Engineer: One leucine on the target, the FAD assembly factor SdhE from a Deltaproteobacteria bacterium, has three of our nanobody's side chains gathered against it.

The target is: MDEERDIIIKKIRFHASKRSSLELELVLNRFLDRCLESFDCDELLSVEKLLSVDDLELSKAIFRKKSPPVEMEHGLWQRILDSIYEDE

The starting nanobody, numbered sequentially, is: QVQLVESGGGLVQAGGSLTLSCVASGRSISGASMGWFRQAPGKEREFVAAITARRGSTNYADSVKGRFTISRDDAKNTVYLQMNSLKPEETAVYYCAAGVFLSRSSSPSDYHYWGQGTQVTVSS

In silico complex, binder last:
Amino acid sequence: MDEERDIIIKKIRFHASKRSSLELELVLNRFLDRCLESFDCDELLSVEKLLSVDDLELSKAIFRKKSPPVEMEHGLWQRILDSIYEDE
Amino acid sequence: QVQLVESGGGLVQAGGSLTLSCVASGRSISGASMGWFRQAPGKEREFVAAITARRGSTNYADSVKGRFTISRDDAKNTVYLQMNSLKPEETAVYYCAAGVFLSRSSSPSDYHYWGQGTQVTVSS
Repeated sequence: MDEERDIIIKKIRFHASKRSSLELELVLNRFLDRCLESFDCDELLSVEKLLSVDDLELSKAIFRKKSPPVEMEHGLWQRILDSIYEDE
Repeated sequence: QVQLVESGGGLVQAGGSLTLSCVASGRSISGASMGWFRQAPGKEREFVAAITARRGSTNYADSVKGRFTISRDDAKNTVYLQMNSLKPEETAVYYCAAGVFLSRSSSPSDYHYWGQGTQVTVSS
């Protein structure tokens, strides 16, 4: 359980770091730094799927606050947007 | 990955001026908020100035307002800090940082990439 979770978290961090857009990488890292430790396994799998989306589609979803580009648990997308846009 | 490299530090007399540069490599900074921080020996790293990506809105620590100016040239992938009327208490290592653009943040935790720093020494 903990080893599997750690593997998924490492994959998530890797994919977040591999963006061609610095702006996108920075907002993803802000989200992950704030939320990643709080996610259950199903949420982690949904985040991993989210990070498989290309920069253009993911940027549109985040910066234009559109619907999530992949299916996710109810409320998860809004938590992600809140973590990016909410001040301290 | 992006690498931030500060330059332009050195020894200057009180009342003098200095311009720091921060050159980014690896990726364009055009979508990032950029900031300058400084750390004196034995003290915590403190905010100096920030500039947002698209609008270029600026924020300054109260102690430097009117004397320091942050600017950016995205075509050169470079951020500048013009420091005028320098005081001995501004002796510190100055760091460039890149982070999220949403606010002119003064918190180090909002910046993900950091440079190695450049030493500024202001003699009385």

Analyst: That is the target's Leu22. All structures and outcomes here are computed, with effects judged by comparing modelled interfaces, not by measurement.

Engineer: Take the binder's Phe101 to Leu. This CDR3 ring rests on the target's Val27 and Phe63. Is the mutant predicted to bind better?

Analyst: No, worse, with no reliable pose. Leucine probably covers that hydrophobic patch less fully.

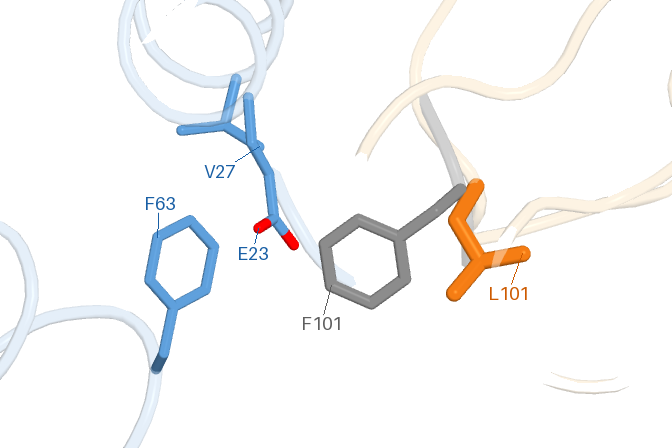
Phe101 to Leu, with the old side chain gray, the new one orange and the target's Glu23, Val27 and Phe63 blue. Throughout, dashed lines are the polar contacts of just the one model drawn; some don't hold up in repeat predictions, and the text doesn't count them.

Engineer: In CDR1, Arg27 hydrogen-bonds to the target's Arg19 backbone, touches Leu22 and pairs with Glu25. Does Arg27 to Tyr at least match the running best?

Analyst: It falls short in the prediction, its placement uncertain. A rigid ring may not fit this polar spot.

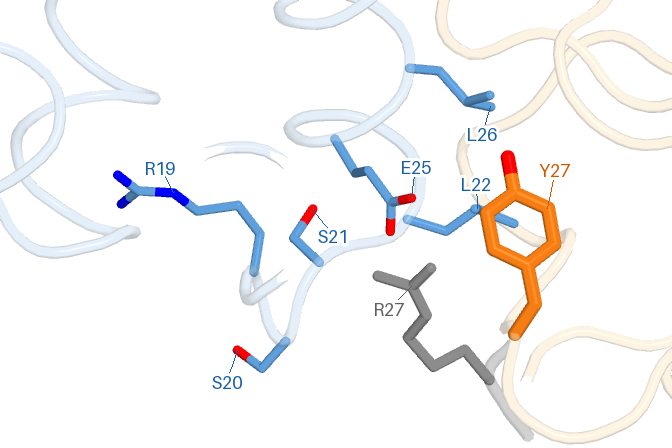
Arg27 to Tyr, overlaid on the earlier pose, near the target's Arg19, Leu22 and Glu25.

Engineer: Try Ala98 to Ile with Tyr113 to Trp, in CDR3. Ala98 grazes the target's Leu26, while Tyr113 lies against Leu22, Glu25 and Leu26 and hydrogen-bonds to Glu25. Better or worse?

Analyst: Predicted worse, without a trustworthy pose. Crowding or the lost hydroxyl could be responsible.

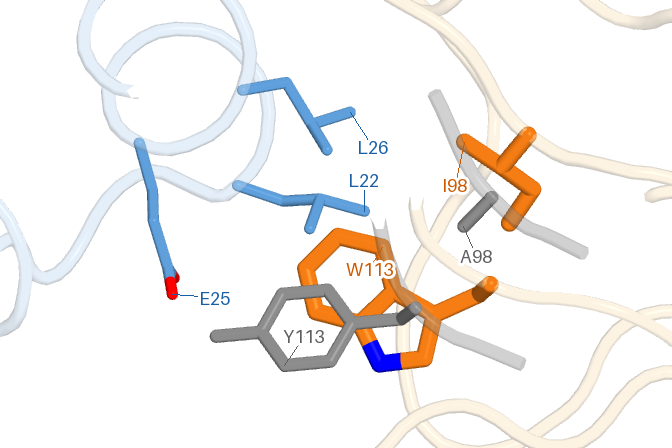
Ala98 to Ile and Tyr113 to Trp beside the target's Leu22, Glu25 and Leu26.

Engineer: Is Arg27 to Leu, at that contact with the target's Arg19, Leu22 and Glu25, expected to improve binding?

Analyst: No, to weaken it, and the pose is doubtful. Leucine's side chain cannot hydrogen-bond, which may matter here.

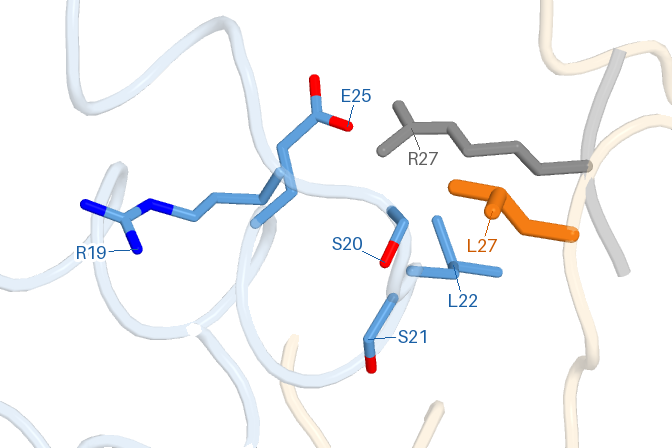
Arg27 to Leu near the target's Arg19, Leu22 and Glu25.

Engineer: Combine Arg27 to Ile with Gly31 to Trp, where CDR1 skims the target's Glu23. Does that equal the running best?

Analyst: It is predicted to fall short, with no dependable placement. Either lost polarity or added bulk might explain it.

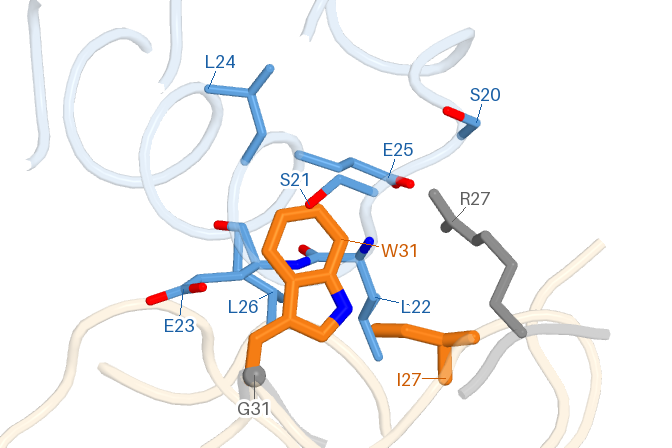
Arg27 to Ile and Gly31 to Trp, overlaid on the earlier pose, near the target's Leu22, Glu23 and Glu25.

Engineer: Would Ala98 to Lys, at the edge of the target's Leu26, bind better or worse?

Analyst: Worse, by prediction, and the pose is unresolved. A long, charged chain likely suits this hydrophobic neighbor poorly.

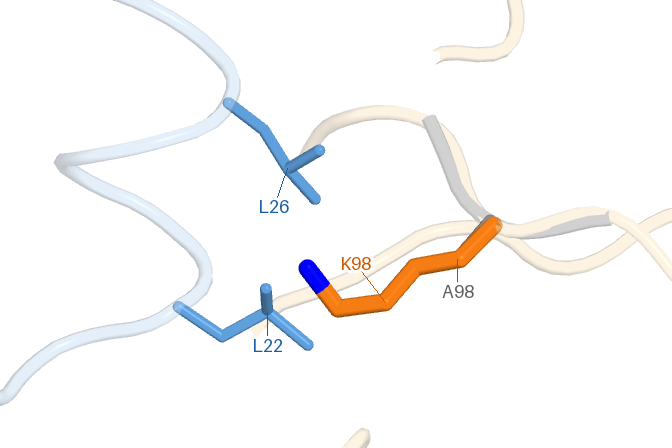
Ala98 to Lys, overlaid on the earlier pose, beside the target's Leu22 and Leu26.

Engineer: Gly99 also brushes the target's Leu26. Is Gly99 to Ile a predicted improvement?

Analyst: No, it does worse and finds no convincing pose. CDR3 may need glycine's smallness or flexibility.

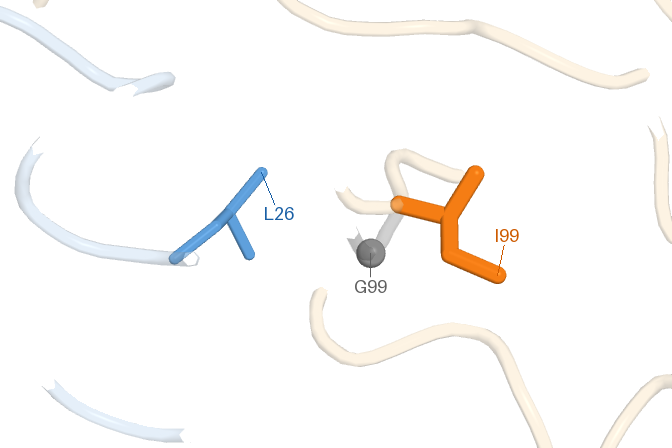
Gly99 to Ile beside the target's Leu26.

Engineer: In CDR3, Val100 leans on the target's Arg30, and Asp110 sits near the similarly charged Glu88. Does Val100 to Phe with Asp110 to Tyr hold level?

Analyst: No, predicted binding drops and the placement is unreliable. Two new rings may crowd the interface, outweighing any relief from repulsion.

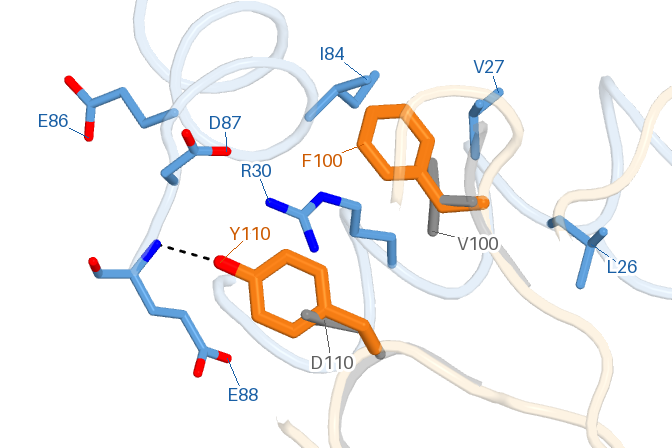
Val100 to Phe and Asp110 to Tyr near the target's Leu26, Arg30 and Glu88.

Engineer: CDR3's Leu102 rests against the target's Tyr85. Is Leu102 to Tyr better or worse?

Analyst: Predicted better, so it becomes the running best. Tyr102 hydrogen-bonds to the target's Arg30 and Ile84 backbone, and contacts Ile84, Asp87 and Glu88. Its broader reach probably helps, and the binder's Asp110 no longer sits near Glu88.

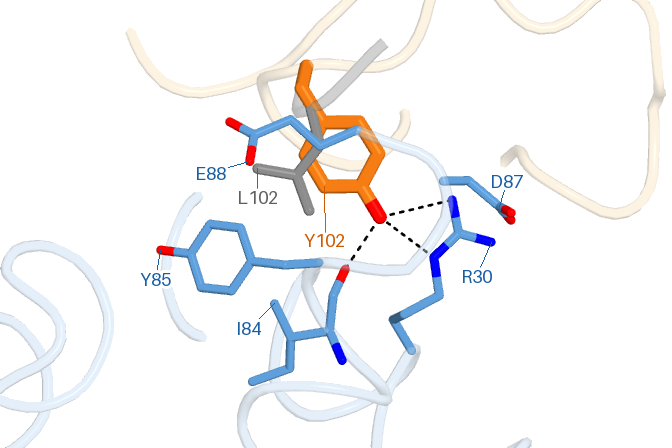
Leu102 to Tyr among the target's Arg30, Ile84, Tyr85, Asp87 and Glu88.

Engineer: CDR1's Ser28 hardly reaches the target's Leu22. Is Ser28 to Met predicted to bind better?

Analyst: No, comparably, so serine stays. Methionine is just as peripheral, apparently adding little.

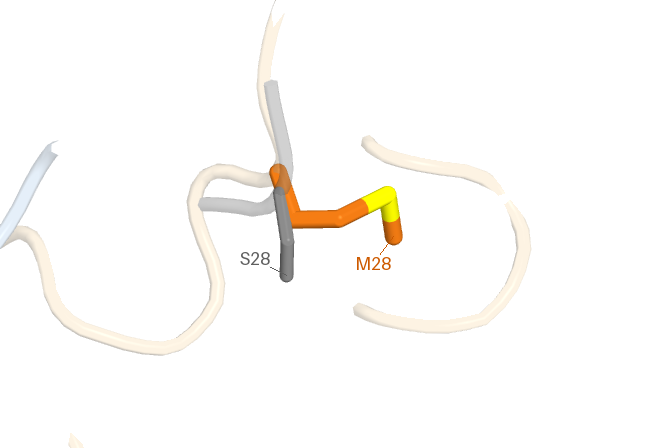
Ser28 to Met, with no target residue close enough to draw.

Engineer: Val100 now contacts the target's Leu26, Val27 and Arg30, and Asp110 forms a salt bridge with Arg30. Does Val100 to Ala with Asp110 to Tyr keep pace?

Analyst: It falls far short in the prediction, with no credible pose. Reduced packing and the lost charge pair could both contribute.

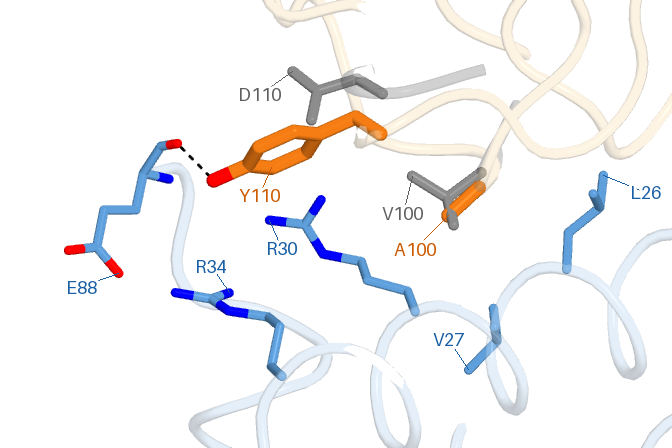
Val100 to Ala and Asp110 to Tyr near the target's Leu26, Val27, Arg30 and Arg34.

Engineer: Pair Arg27 to Leu with Arg54 to His, in CDR2. The arginines form salt bridges with the target's Glu25 and Glu23, respectively. Better or worse?

Analyst: Predicted far worse, and uncertain in pose. Mostly neutral histidine may pair poorly with Glu23, but Leu27 is already unfavorable alone.

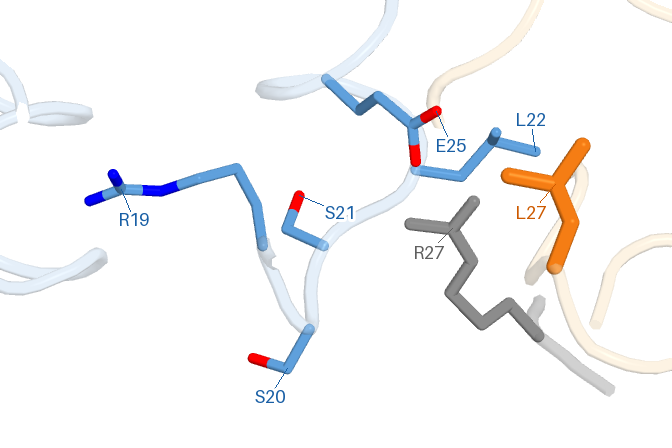
Arg27 to Leu, overlaid on the earlier pose, near the target's Arg19, Leu22 and Glu25.

Engineer: Arg27 still meets the target's Arg19 backbone, Leu22 and Glu25. Is Arg27 to Asn expected to bind better?

Analyst: Yes, making it the running best. Asn27 hydrogen-bonds to the target's Ser20 backbone and still touches Leu22, while the binder's Gln1 backbone gains a hydrogen bond to Glu25. Hydrogen bonding to the target's loop seems more important than positive charge.

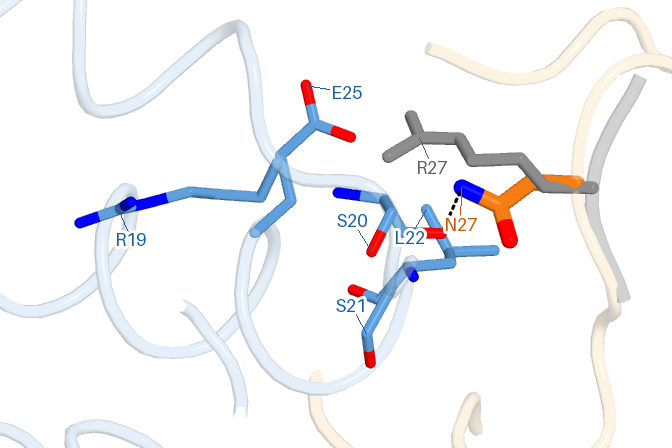
Arg27 to Asn near the target's Arg19, Ser20, Leu22 and Glu25.

Engineer: Take Ser28 to Asp with Tyr102 to Phe. Ser28 grazes the target's Leu22; Tyr102 hydrogen-bonds to Arg30 and Ile84 and contacts Asp87 and Glu88. Does this match the running best?

Analyst: It surpasses it in the prediction, and both edits carry forward. Asp28 remains peripheral. Phe102 nestles against the target's Arg30, Ile84, Tyr85 and Glu88, and the binder's Asp110 gains a salt bridge with Arg34. The hydroxyl looks dispensable, though neither edit can take sole credit.

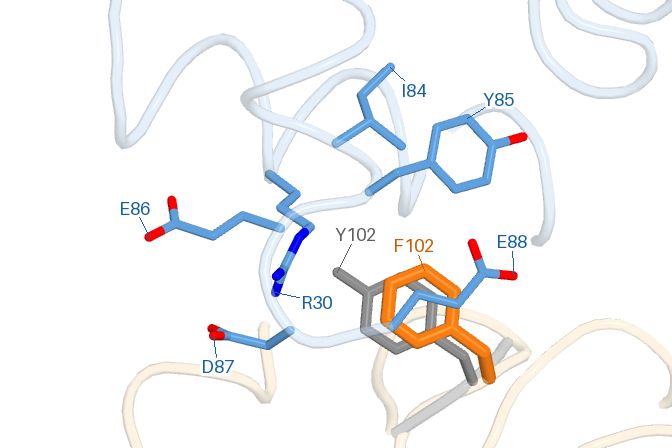
Tyr102 to Phe among the target's Arg30, Ile84, Tyr85 and Glu88.

Engineer: Gly99 still skims the target's Leu26. In this background, is Gly99 to Ile better or worse?

Analyst: Predicted far worse, again with no reliable placement. That strengthens the suspicion that the loop cannot accommodate a branched side chain here.

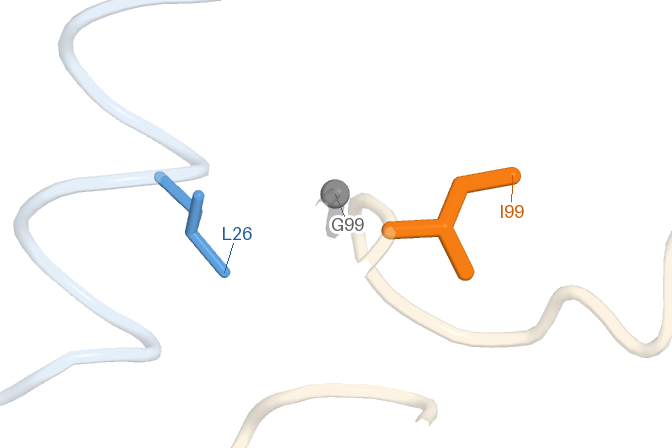
Gly99 to Ile next to the target's Leu26.

Engineer: Asp28 borders the target's Leu22, and Phe102 contacts Arg30, Ile84, Tyr85 and Glu88. Is Asp28 to Lys with Phe102 to Leu a predicted improvement?

Analyst: No, it is far worse, with a doubtful pose. Losing the ring is a plausible cause, but the charge reversal may contribute.

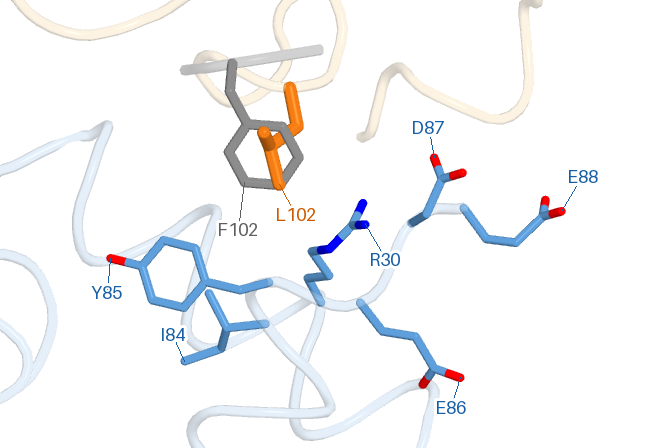
Phe102 to Leu near the target's Arg30, Ile84, Tyr85 and Glu88.

Engineer: Arg54 pairs with the target's Glu23. Does Arg54 to Lys measure up to the running best?

Analyst: Yes, it is predicted to match it, and arginine stays. Lysine keeps the salt bridge, suggesting either positive side chain serves.

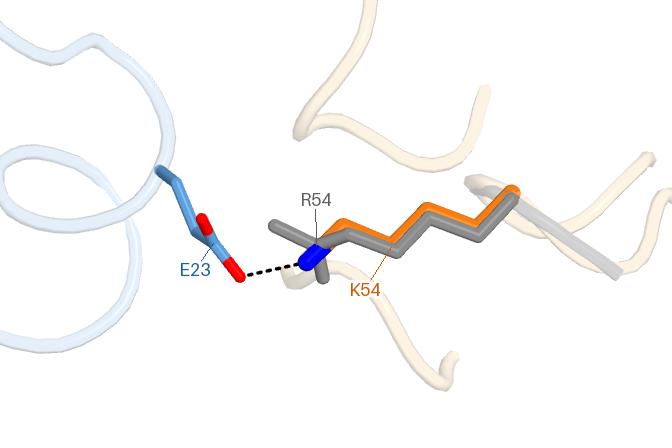
Arg54 to Lys beside the target's Glu23.

Engineer: Which design comes out best overall?

Analyst: The one carrying Arg27 to Asn, Ser28 to Asp and Leu102 to Phe. It is predicted to bind far better than the start, with moderate confidence in its interface.

Its sequence is: QVQLVESGGGLVQAGGSLTLSCVASGNDISGASMGWFRQAPGKEREFVAAITARRGSTNYADSVKGRFTISRDDAKNTVYLQMNSLKPEETAVYYCAAGVFFSRSSSPSDYHYWGQGTQVTVSS

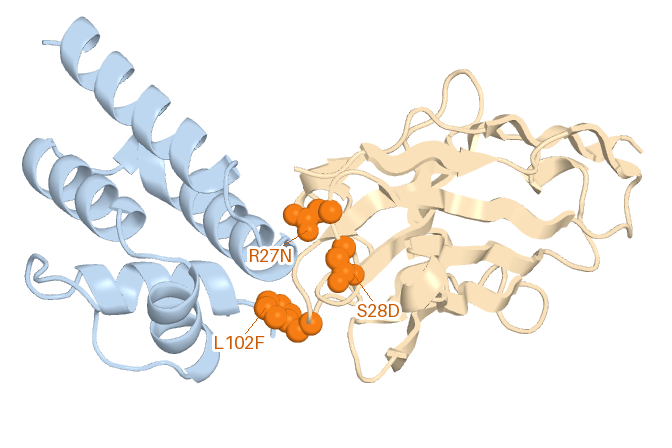
The final complex, with the target pale blue, the binder pale orange and the changed side chains as orange spheres.

Engineer: What does this target want from a binder?

Analyst: The predictions favor aromatic rings at binder positions 101 and 102, the first against the target's Val27 and Phe63, the second among Arg30, Ile84 and Tyr85. They favor asparagine at 27, bonding to the target's loop backbone, and arginine or lysine at 54, facing Glu23.

The binder's Val100 and Tyr113 cover the target's Leu26, and Asp110 pairs with Arg30 and Arg34. These look worth keeping, though they are only changed in combinations. The predictions argue against enlarging the binder's Ala98 or Gly99, shrinking its rings to leucine, or putting a bulky hydrophobic side chain at 27.